Single-residue variants of a minibinder against a nuclear transport factor 2 family protein

The target is a nuclear transport factor 2 family protein from Bacteroidota.

Target sequence: MDTRKLIGDTFAEHFVEEWIAGWNEHDLEKILSHYTEDFSVDTPLAMKRLPETKGFIKGKDKIRAYWGKALENNPNLHFRLINICCGINCLAIYYESVSIQKQVVENLFFNNEMKVEKAIMMYSK

Starting binder sequence: SLLDYEEMFQVIVEVAIKEGMPMSFVYELAYKLVAEGIGWKKKEDLREETRKQYPKYVKRKAAQ

Computed backbone of the complex, before any changes:
Amino acid sequence: MDTRKLIGDTFAEHFVEEWIAGWNEHDLEKILSHYTEDFSVDTPLAMKRLPETKGFIKGKDKIRAYWGKALENNPNLHFRLINICCGINCLAIYYESVSIQKQVVENLFFNNEMKVEKAIMMYSK
Amino acid sequence: SLLDYEEMFQVIVEVAIKEGMPMSFVYELAYKLVAEGIGWKKKEDLREETRKQYPKYVKRKAAQ
Repeated sequence: MDTRKLIGDTFAEHFVEEWIAGWNEHDLEKILSHYTEDFSVDTPLAMKRLPETKGFIKGKDKIRAYWGKALENNPNLHFRLINICCGINCLAIYYESVSIQKQVVENLFFNNEMKVEKAIMMYSK
Repeated sequence: SLLDYEEMFQVIVEVAIKEGMPMSFVYELAYKLVAEGIGWKKKEDLREETRKQYPKYVKRKAAQ
């Protein structure tokens, strides 16, 4: 019942602002504060960097290590917001990743506590 | 009836903007209140809770 909520505009606007700020400040713990302990990520970038994952990483400790390395390797990482799309328990953040020169749709799925339990990244060609 | 999540979040953000509280506090409080499972019926009770919790947040951050 409570797991079928349309993401509200006020929450979405402020969530994305804080989320973007965390990435642009390179503040890994600020980023992770919005995620569950067992969250998962589907990301094409991990298929190359960690091929054994096949693009799927689960667990905050493993993702902390993966994202920490990504921030170390990309000191100029910077996201520019393009748009936000709200769905049922889902938020799509459409942004430009300046450091890799790609547009990204990052789909975030929320649990009943309004923390992210799953993320699916999609990259422009 | 109980405030839904969006109404609860709006109240917390409104107080925080008026009183100069940071968004990091807004999210910590929102996550805490949802995790505790306490339903809120009156917006003013939630405003009071927001104001009550901010000094505790400030103390925790000063200790870090």

Every structure and every effect on binding described here is predicted by computation, not measured.

The first variant carries Tyr31→Lys in the binder's second helix, where the tyrosine hydrogen-bonds to target His34 and rests against target Lys115. The change is computed to be unfavorable relative to the starting design. The variant cannot be placed reliably on the target, so its contacts are unknown. Lysine probably fails to reproduce the hydrogen bond made by the rigid phenol ring, and it would bring a positive charge close to Lys115.

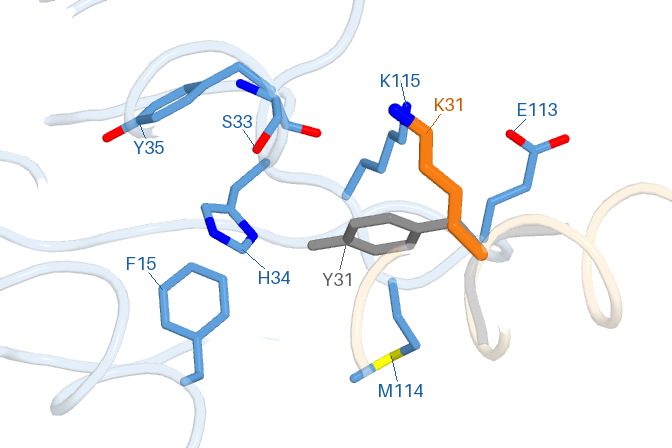
Tyr31→Lys is overlaid on the starting pose near target His34 and Lys115, with the old side chain in gray, the new one in orange and target residues in blue. Here and below, any dashes link polar atoms that lie close in one sampled model; the description keeps to bonds found in a majority of the models.

Phe9→Leu alters a residue of the binder's first helix whose ring lies against target Thr10, Phe11 and His14. This variant comes out far behind the starting design in the prediction, and no dependable bound arrangement emerges. Leucine is also hydrophobic, which suggests that the position needs the breadth of an aromatic ring to cover these three residues.

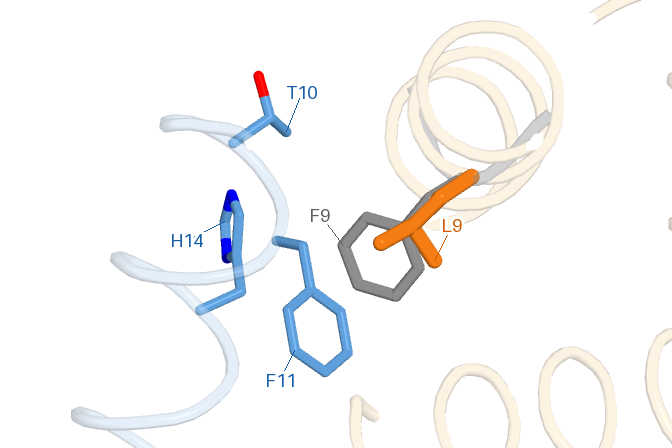
Phe9→Leu is superimposed on the starting pose beside target Thr10, Phe11 and His14.

One helical turn earlier, Tyr5→Leu replaces a binder side chain that contacts target Phe11 and Met114. The result is a large predicted loss, with the binder's placement left uncertain. Both partners are nonpolar and should tolerate leucine chemically, so its shorter reach and branched shape are the likelier cause.

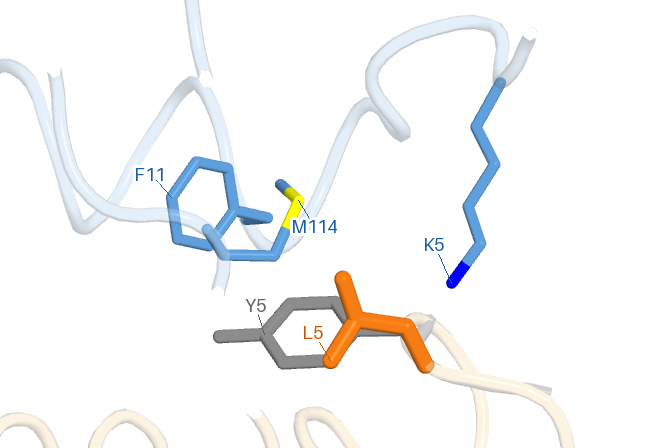
Tyr5→Leu is overlaid on the starting pose with target Lys5, Phe11 and Met114.

Glu6→Leu changes the adjacent binder residue. The glutamate sits against target Gly8 and Thr10 and forms hydrogen bonds with the Thr10 side chain and the backbone of Thr10 and Phe11. The change is computed to be strongly unfavorable, and it yields no trustworthy model of the complex. A carboxylate is well suited to the exposed backbone amides at the beginning of a helix, as the target presents here, and leucine presumably suffers because its side chain can accept none of these bonds.

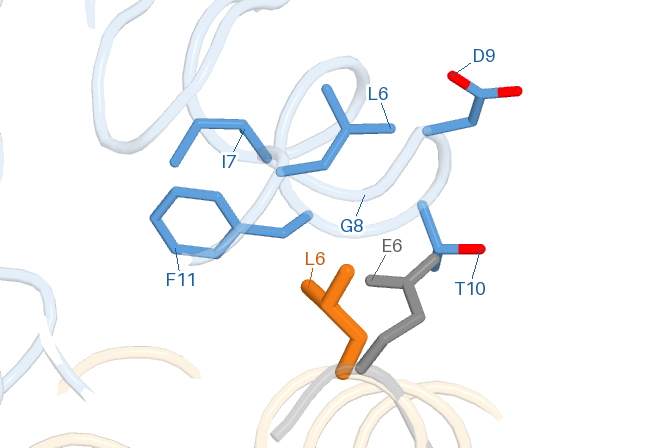
Glu6→Leu is set on the starting pose next to target Gly8, Asp9, Thr10 and Phe11.

In Gln10→Met, the residue replaced is a glutamine of the binder's first helix that both touches and hydrogen-bonds to target Thr10. The prediction puts this variant far behind the starting design and does not settle on a binding position. Methionine is similar in length to glutamine, so the missing bond between the amide and the threonine hydroxyl is a plausible explanation.

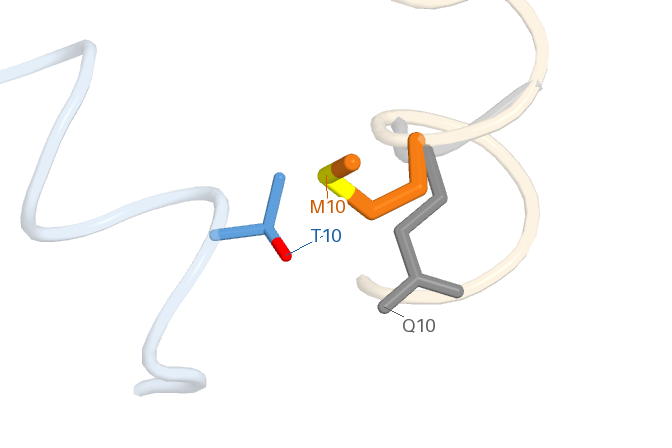
Gln10→Met is overlaid on the starting pose beside target Thr10.

Glu6→Arg reverses the charge of the binder residue that hydrogen-bonds to target Thr10 and Phe11. A predicted loss follows, and the arginine's contacts cannot be assigned with confidence. Its side chain donates hydrogen bonds where the target backbone appears to need an acceptor. The contacts do not explain why it costs less than leucine.

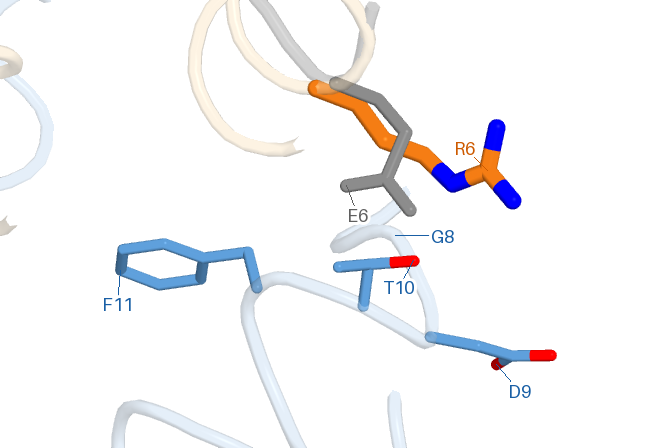
Glu6→Arg is superimposed on the starting pose with target Gly8 through Phe11.

Phe9→Thr puts a small polar residue in place of the binder ring that covers target Thr10, Phe11 and His14. The predicted loss against the starting design is large, and the complex is poorly defined. As with leucine, lost aromatic surface is the likely cause, and the β-branched threonine may also sit less comfortably in a helix.

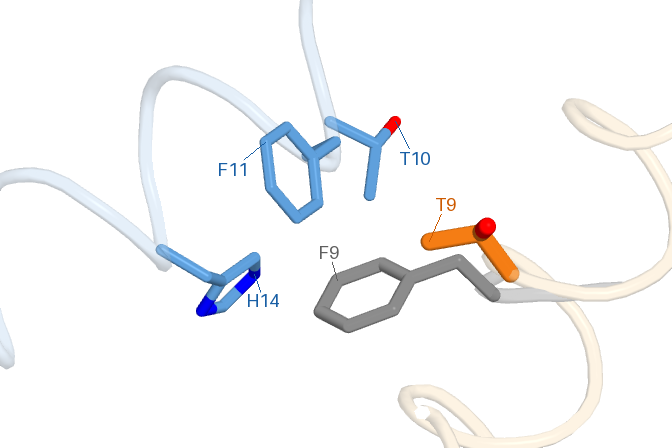
Phe9→Thr is set on the starting pose near target Thr10, Phe11 and His14.

With Glu6→Ser, a hydroxyl replaces the binder carboxylate that bonds to target Thr10 and Phe11. This change is computed to be highly unfavorable. No reliable interface is obtained. Serine can form hydrogen bonds, but it is probably too short to reach the target backbone, and its one oxygen is a poor substitute for two charged ones.

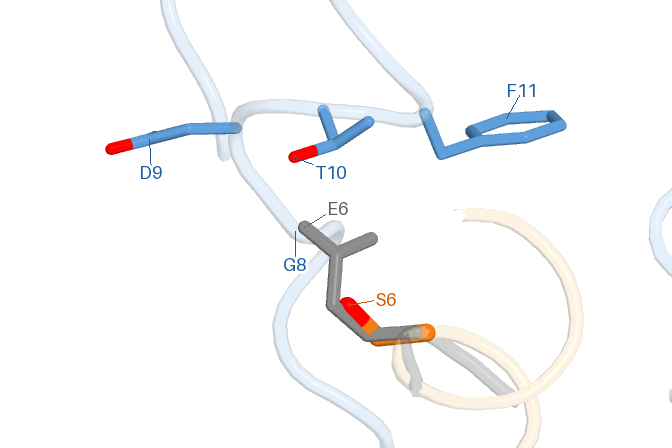
Glu6→Ser is overlaid on the starting pose beside target Gly8 through Phe11.

Val13→Asn lies farther along the binder's first helix, where the valine leans on target His14. The variant comes out well behind the starting design in the prediction, a large loss that leaves its orientation on the target unresolved. The valine may close off the edge of the nonpolar patch around binder Phe9, where a polar amide would have to shed water without gaining a good partner.

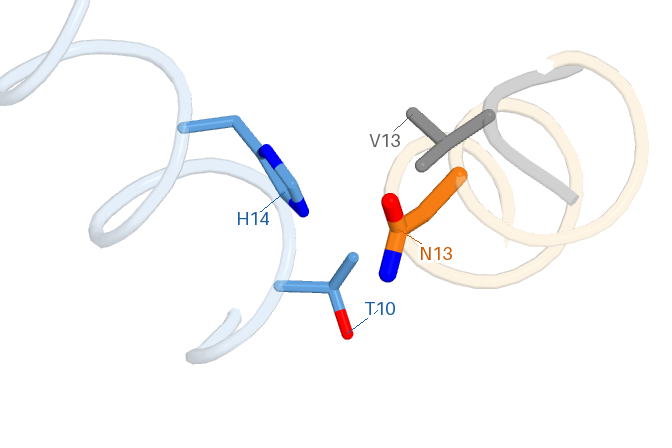
Val13→Asn is superimposed on the starting pose with target Thr10 and His14.

Glu6→Asn offers a neutral amide in place of the binder glutamate that engages target Gly8, Thr10 and Phe11. The outcome is a large predicted loss, without a credible bound structure. Asparagine can accept hydrogen bonds, but it is shorter than glutamate and uncharged, and either difference could matter. The starting design remains the best design so far.

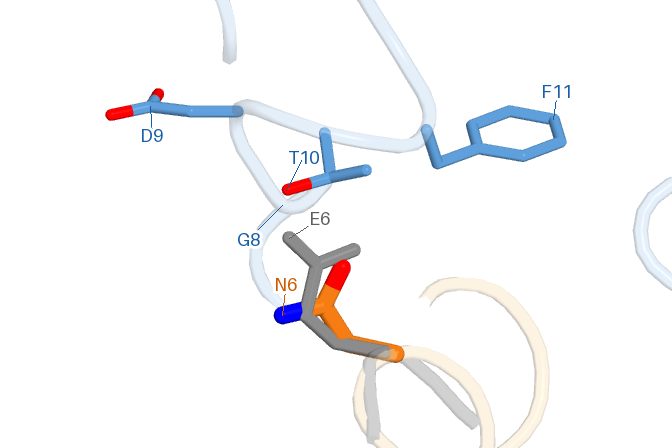
Glu6→Asn is set on the starting pose near target Gly8 through Phe11.

Ile17→Lys changes a residue in the binder's first helix that has no consistent contact with the target. The variant comes out far ahead in the prediction and becomes the best design so far, so Lys17 is carried forward. The lysine makes no persistent target contact either, and binder Tyr27 no longer packs against target Phe15. These contacts do not account for the gain. An indirect effect is possible, since lysine generally suits a solvent-facing helical position better than isoleucine does.

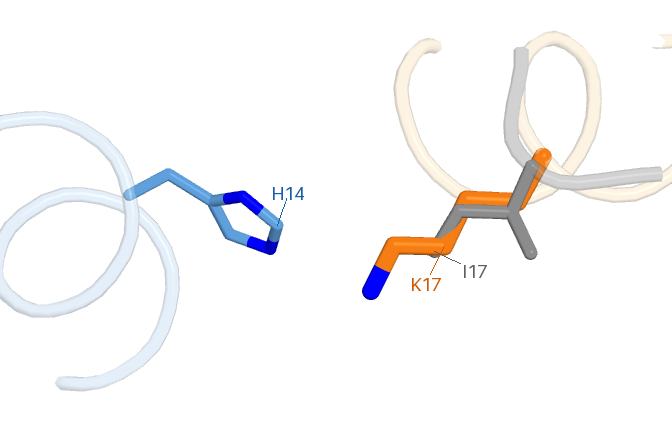
Ile17→Lys is shown with target His14.

Tyr27→Phe removes a hydroxyl from the binder's second helix. In the Lys17 design, this tyrosine hydrogen-bonds to the backbone of target His14 and Phe15 and rests on target Glu18 and His34. The change is computed to be favorable, and Phe27 joins Lys17 in the best design so far. The new ring contacts target Phe11, His14, Phe15, Glu18 and His34, while binder Met23 gains a contact with Glu18. Without a hydroxyl to satisfy, the ring can apparently settle among the target's aromatic side chains, and that fit seems to outweigh the lost hydrogen bonds.

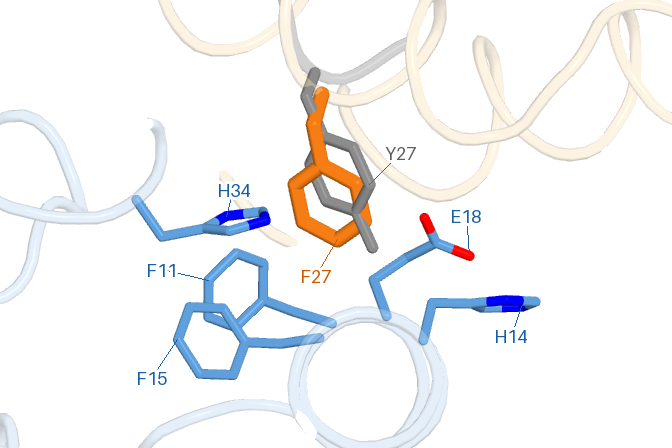
Tyr27→Phe is shown among target Phe11, His14, Phe15, Glu18 and His34.

Phe27→Met exchanges that binder ring, with its contacts to target Phe11, His14, Phe15, Glu18 and His34, for a flexible nonpolar chain. Relative to the best design so far, the predicted loss is large, and Phe27 stays. The variant has no well-determined position on the target. A site lined with phenylalanines and histidines probably favors a flat, rigid partner, which both tyrosine and phenylalanine provide.

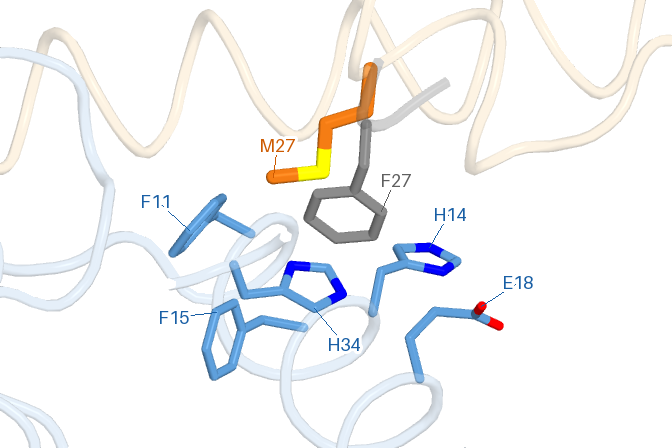
Phe27→Met is overlaid on the earlier design's pose with target Phe11, His14, Phe15, Glu18 and His34.

Tyr5→Asn shortens the binder side chain that lies against target Phe11 and Met114. It is computed to be strongly unfavorable, and the resulting complex is too uncertain to interpret. Together with the leucine variant, this suggests that a large ring at position 5 helps to cover these two hydrophobic residues.

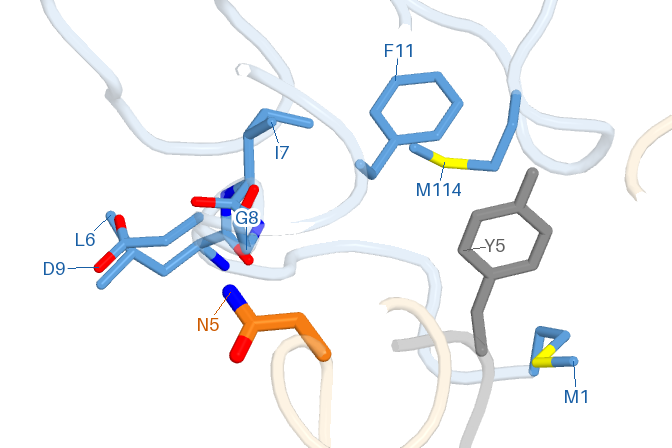
Tyr5→Asn is superimposed on the earlier design's pose near target Leu6, Gly8, Phe11 and Met114.

Glu6→Asp keeps the charge and removes one methylene group. In the best design so far, the binder glutamate touches target Gly8 and Thr10 and hydrogen-bonds to the Thr10 side chain and the backbone of Asp9, Thr10 and Phe11. The variant falls far behind in the prediction, and its contacts cannot be established. Negative charge alone thus appears insufficient, and the carboxylate probably needs the full length of glutamate to meet the backbone.

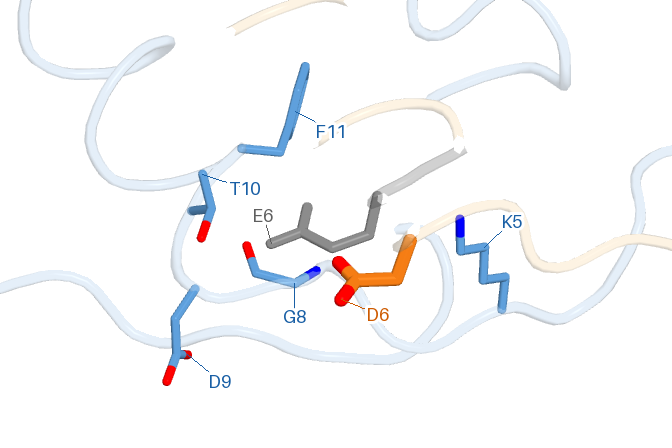
Glu6→Asp is shown with target Lys5 and Gly8 through Phe11.

Ala30→Phe introduces a ring in the binder's second helix, at a position where alanine makes no lasting contact with the target. The change gives a predicted gain, and the best design so far now carries Lys17, Phe27 and Phe30. The phenylalanine reaches target Phe11 and Met114, and binder Tyr5 picks up a contact with target Lys5. The larger side chain likely fills space that alanine leaves open, burying more of the hydrophobic patch that Tyr5 also covers.

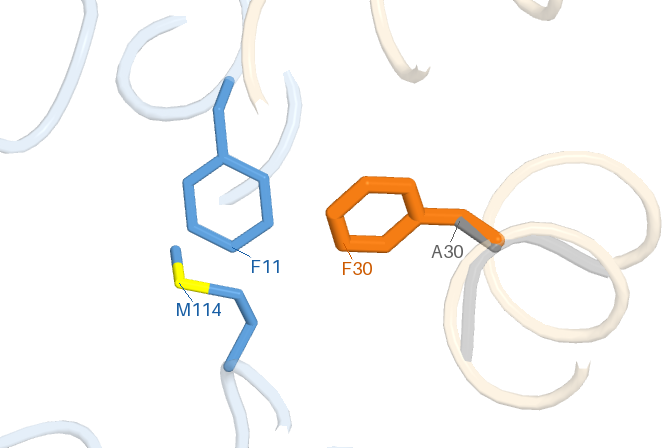
Ala30→Phe is shown beside target Phe11 and Met114.

Tyr5→Asn is now made in the Phe30 design, where the binder tyrosine contacts target Lys5, Phe11 and Met114 and hydrogen-bonds to the backbone of target Leu6 and Gly8. The variant comes out behind in the prediction, and Tyr5 is retained. The asparagine only grazes target Lys5, Asn112 and Met114. Binder Glu6 also loses its bond to the target Asp9 backbone, and binder Tyr31 its packing against target His34. The loss is milder than for the same change before, perhaps because Phe30 now shares the job of covering Phe11 and Met114.

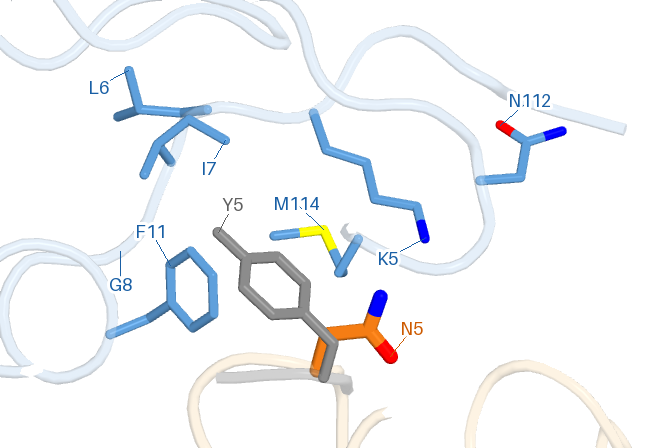
Tyr5→Asn is shown with target Lys5, Leu6, Gly8, Phe11, Asn112 and Met114.

Glu6→Tyr places an aromatic residue where the binder glutamate bonds to the backbone of target Asp9, Thr10 and Phe11 and to the Thr10 hydroxyl. The prediction is a large loss, and the change is not kept. The tyrosine lies against target Ile7, Gly8, Phe11 and Met114 but makes none of those hydrogen bonds. Binder Asp4 gains a salt bridge to target Lys5, whereas binder Tyr5 loses contact with that lysine and binder Gln10 disengages from target Thr10. The added packing and salt bridge seem unable to make up for the polar network around Thr10.

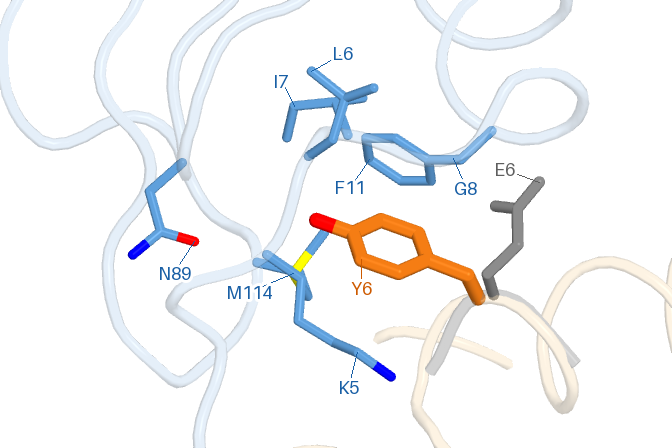
Glu6→Tyr is shown near target Lys5, Ile7, Gly8, Phe11 and Met114.

The best design overall combines Ile17→Lys, Tyr27→Phe and Ala30→Phe. It comes out far ahead of the starting design in the prediction, and its interface is modelled with confidence.

Final binder sequence: SLLDYEEMFQVIVEVAKKEGMPMSFVFELFYKLVAEGIGWKKKEDLREETRKQYPKYVKRKAAQ

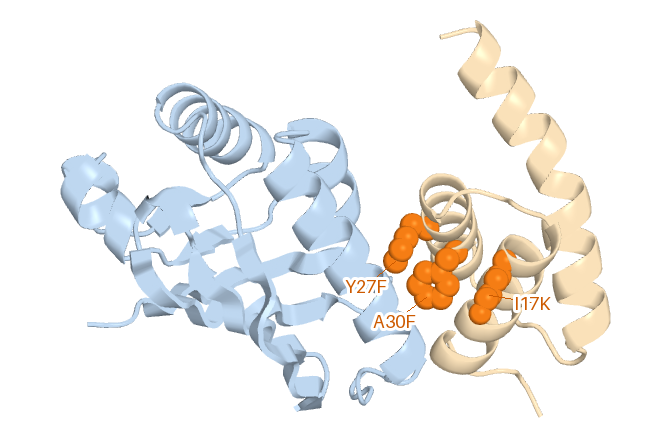
The whole final complex is shown with the target in pale blue, the binder in pale orange and the side chains that differ from the start as orange spheres.

Against this target, the predictions favor a set of aromatic side chains beside a closely fitted polar anchor. The anchor is binder Glu6, whose carboxylate reaches the backbone of target Asp9 through Phe11, supported by the amide of binder Gln10 at target Thr10. Among the binder's rings, Tyr5 and Phe30 cover target Phe11 and Met114, Phe9 spans target Thr10, Phe11 and His14, and Tyr31 hydrogen-bonds to target His34. Binder position 27, set among the target's phenylalanines and histidines, does best with a ring lacking a hydroxyl. Nonpolar Val13 on the binder is preferred to asparagine beside target His14, and lysine is preferred to isoleucine at binder position 17, although neither steadily touches the target.

The predictions disfavor trading the rings at binder positions 5, 9, 27 and 31 for aliphatic or small polar side chains, and replacing the amide at position 10 with a nonpolar group. They also disfavor every replacement tried for Glu6, including aspartate, which suggests that a binder needs both the chemistry and the reach of glutamate at this spot.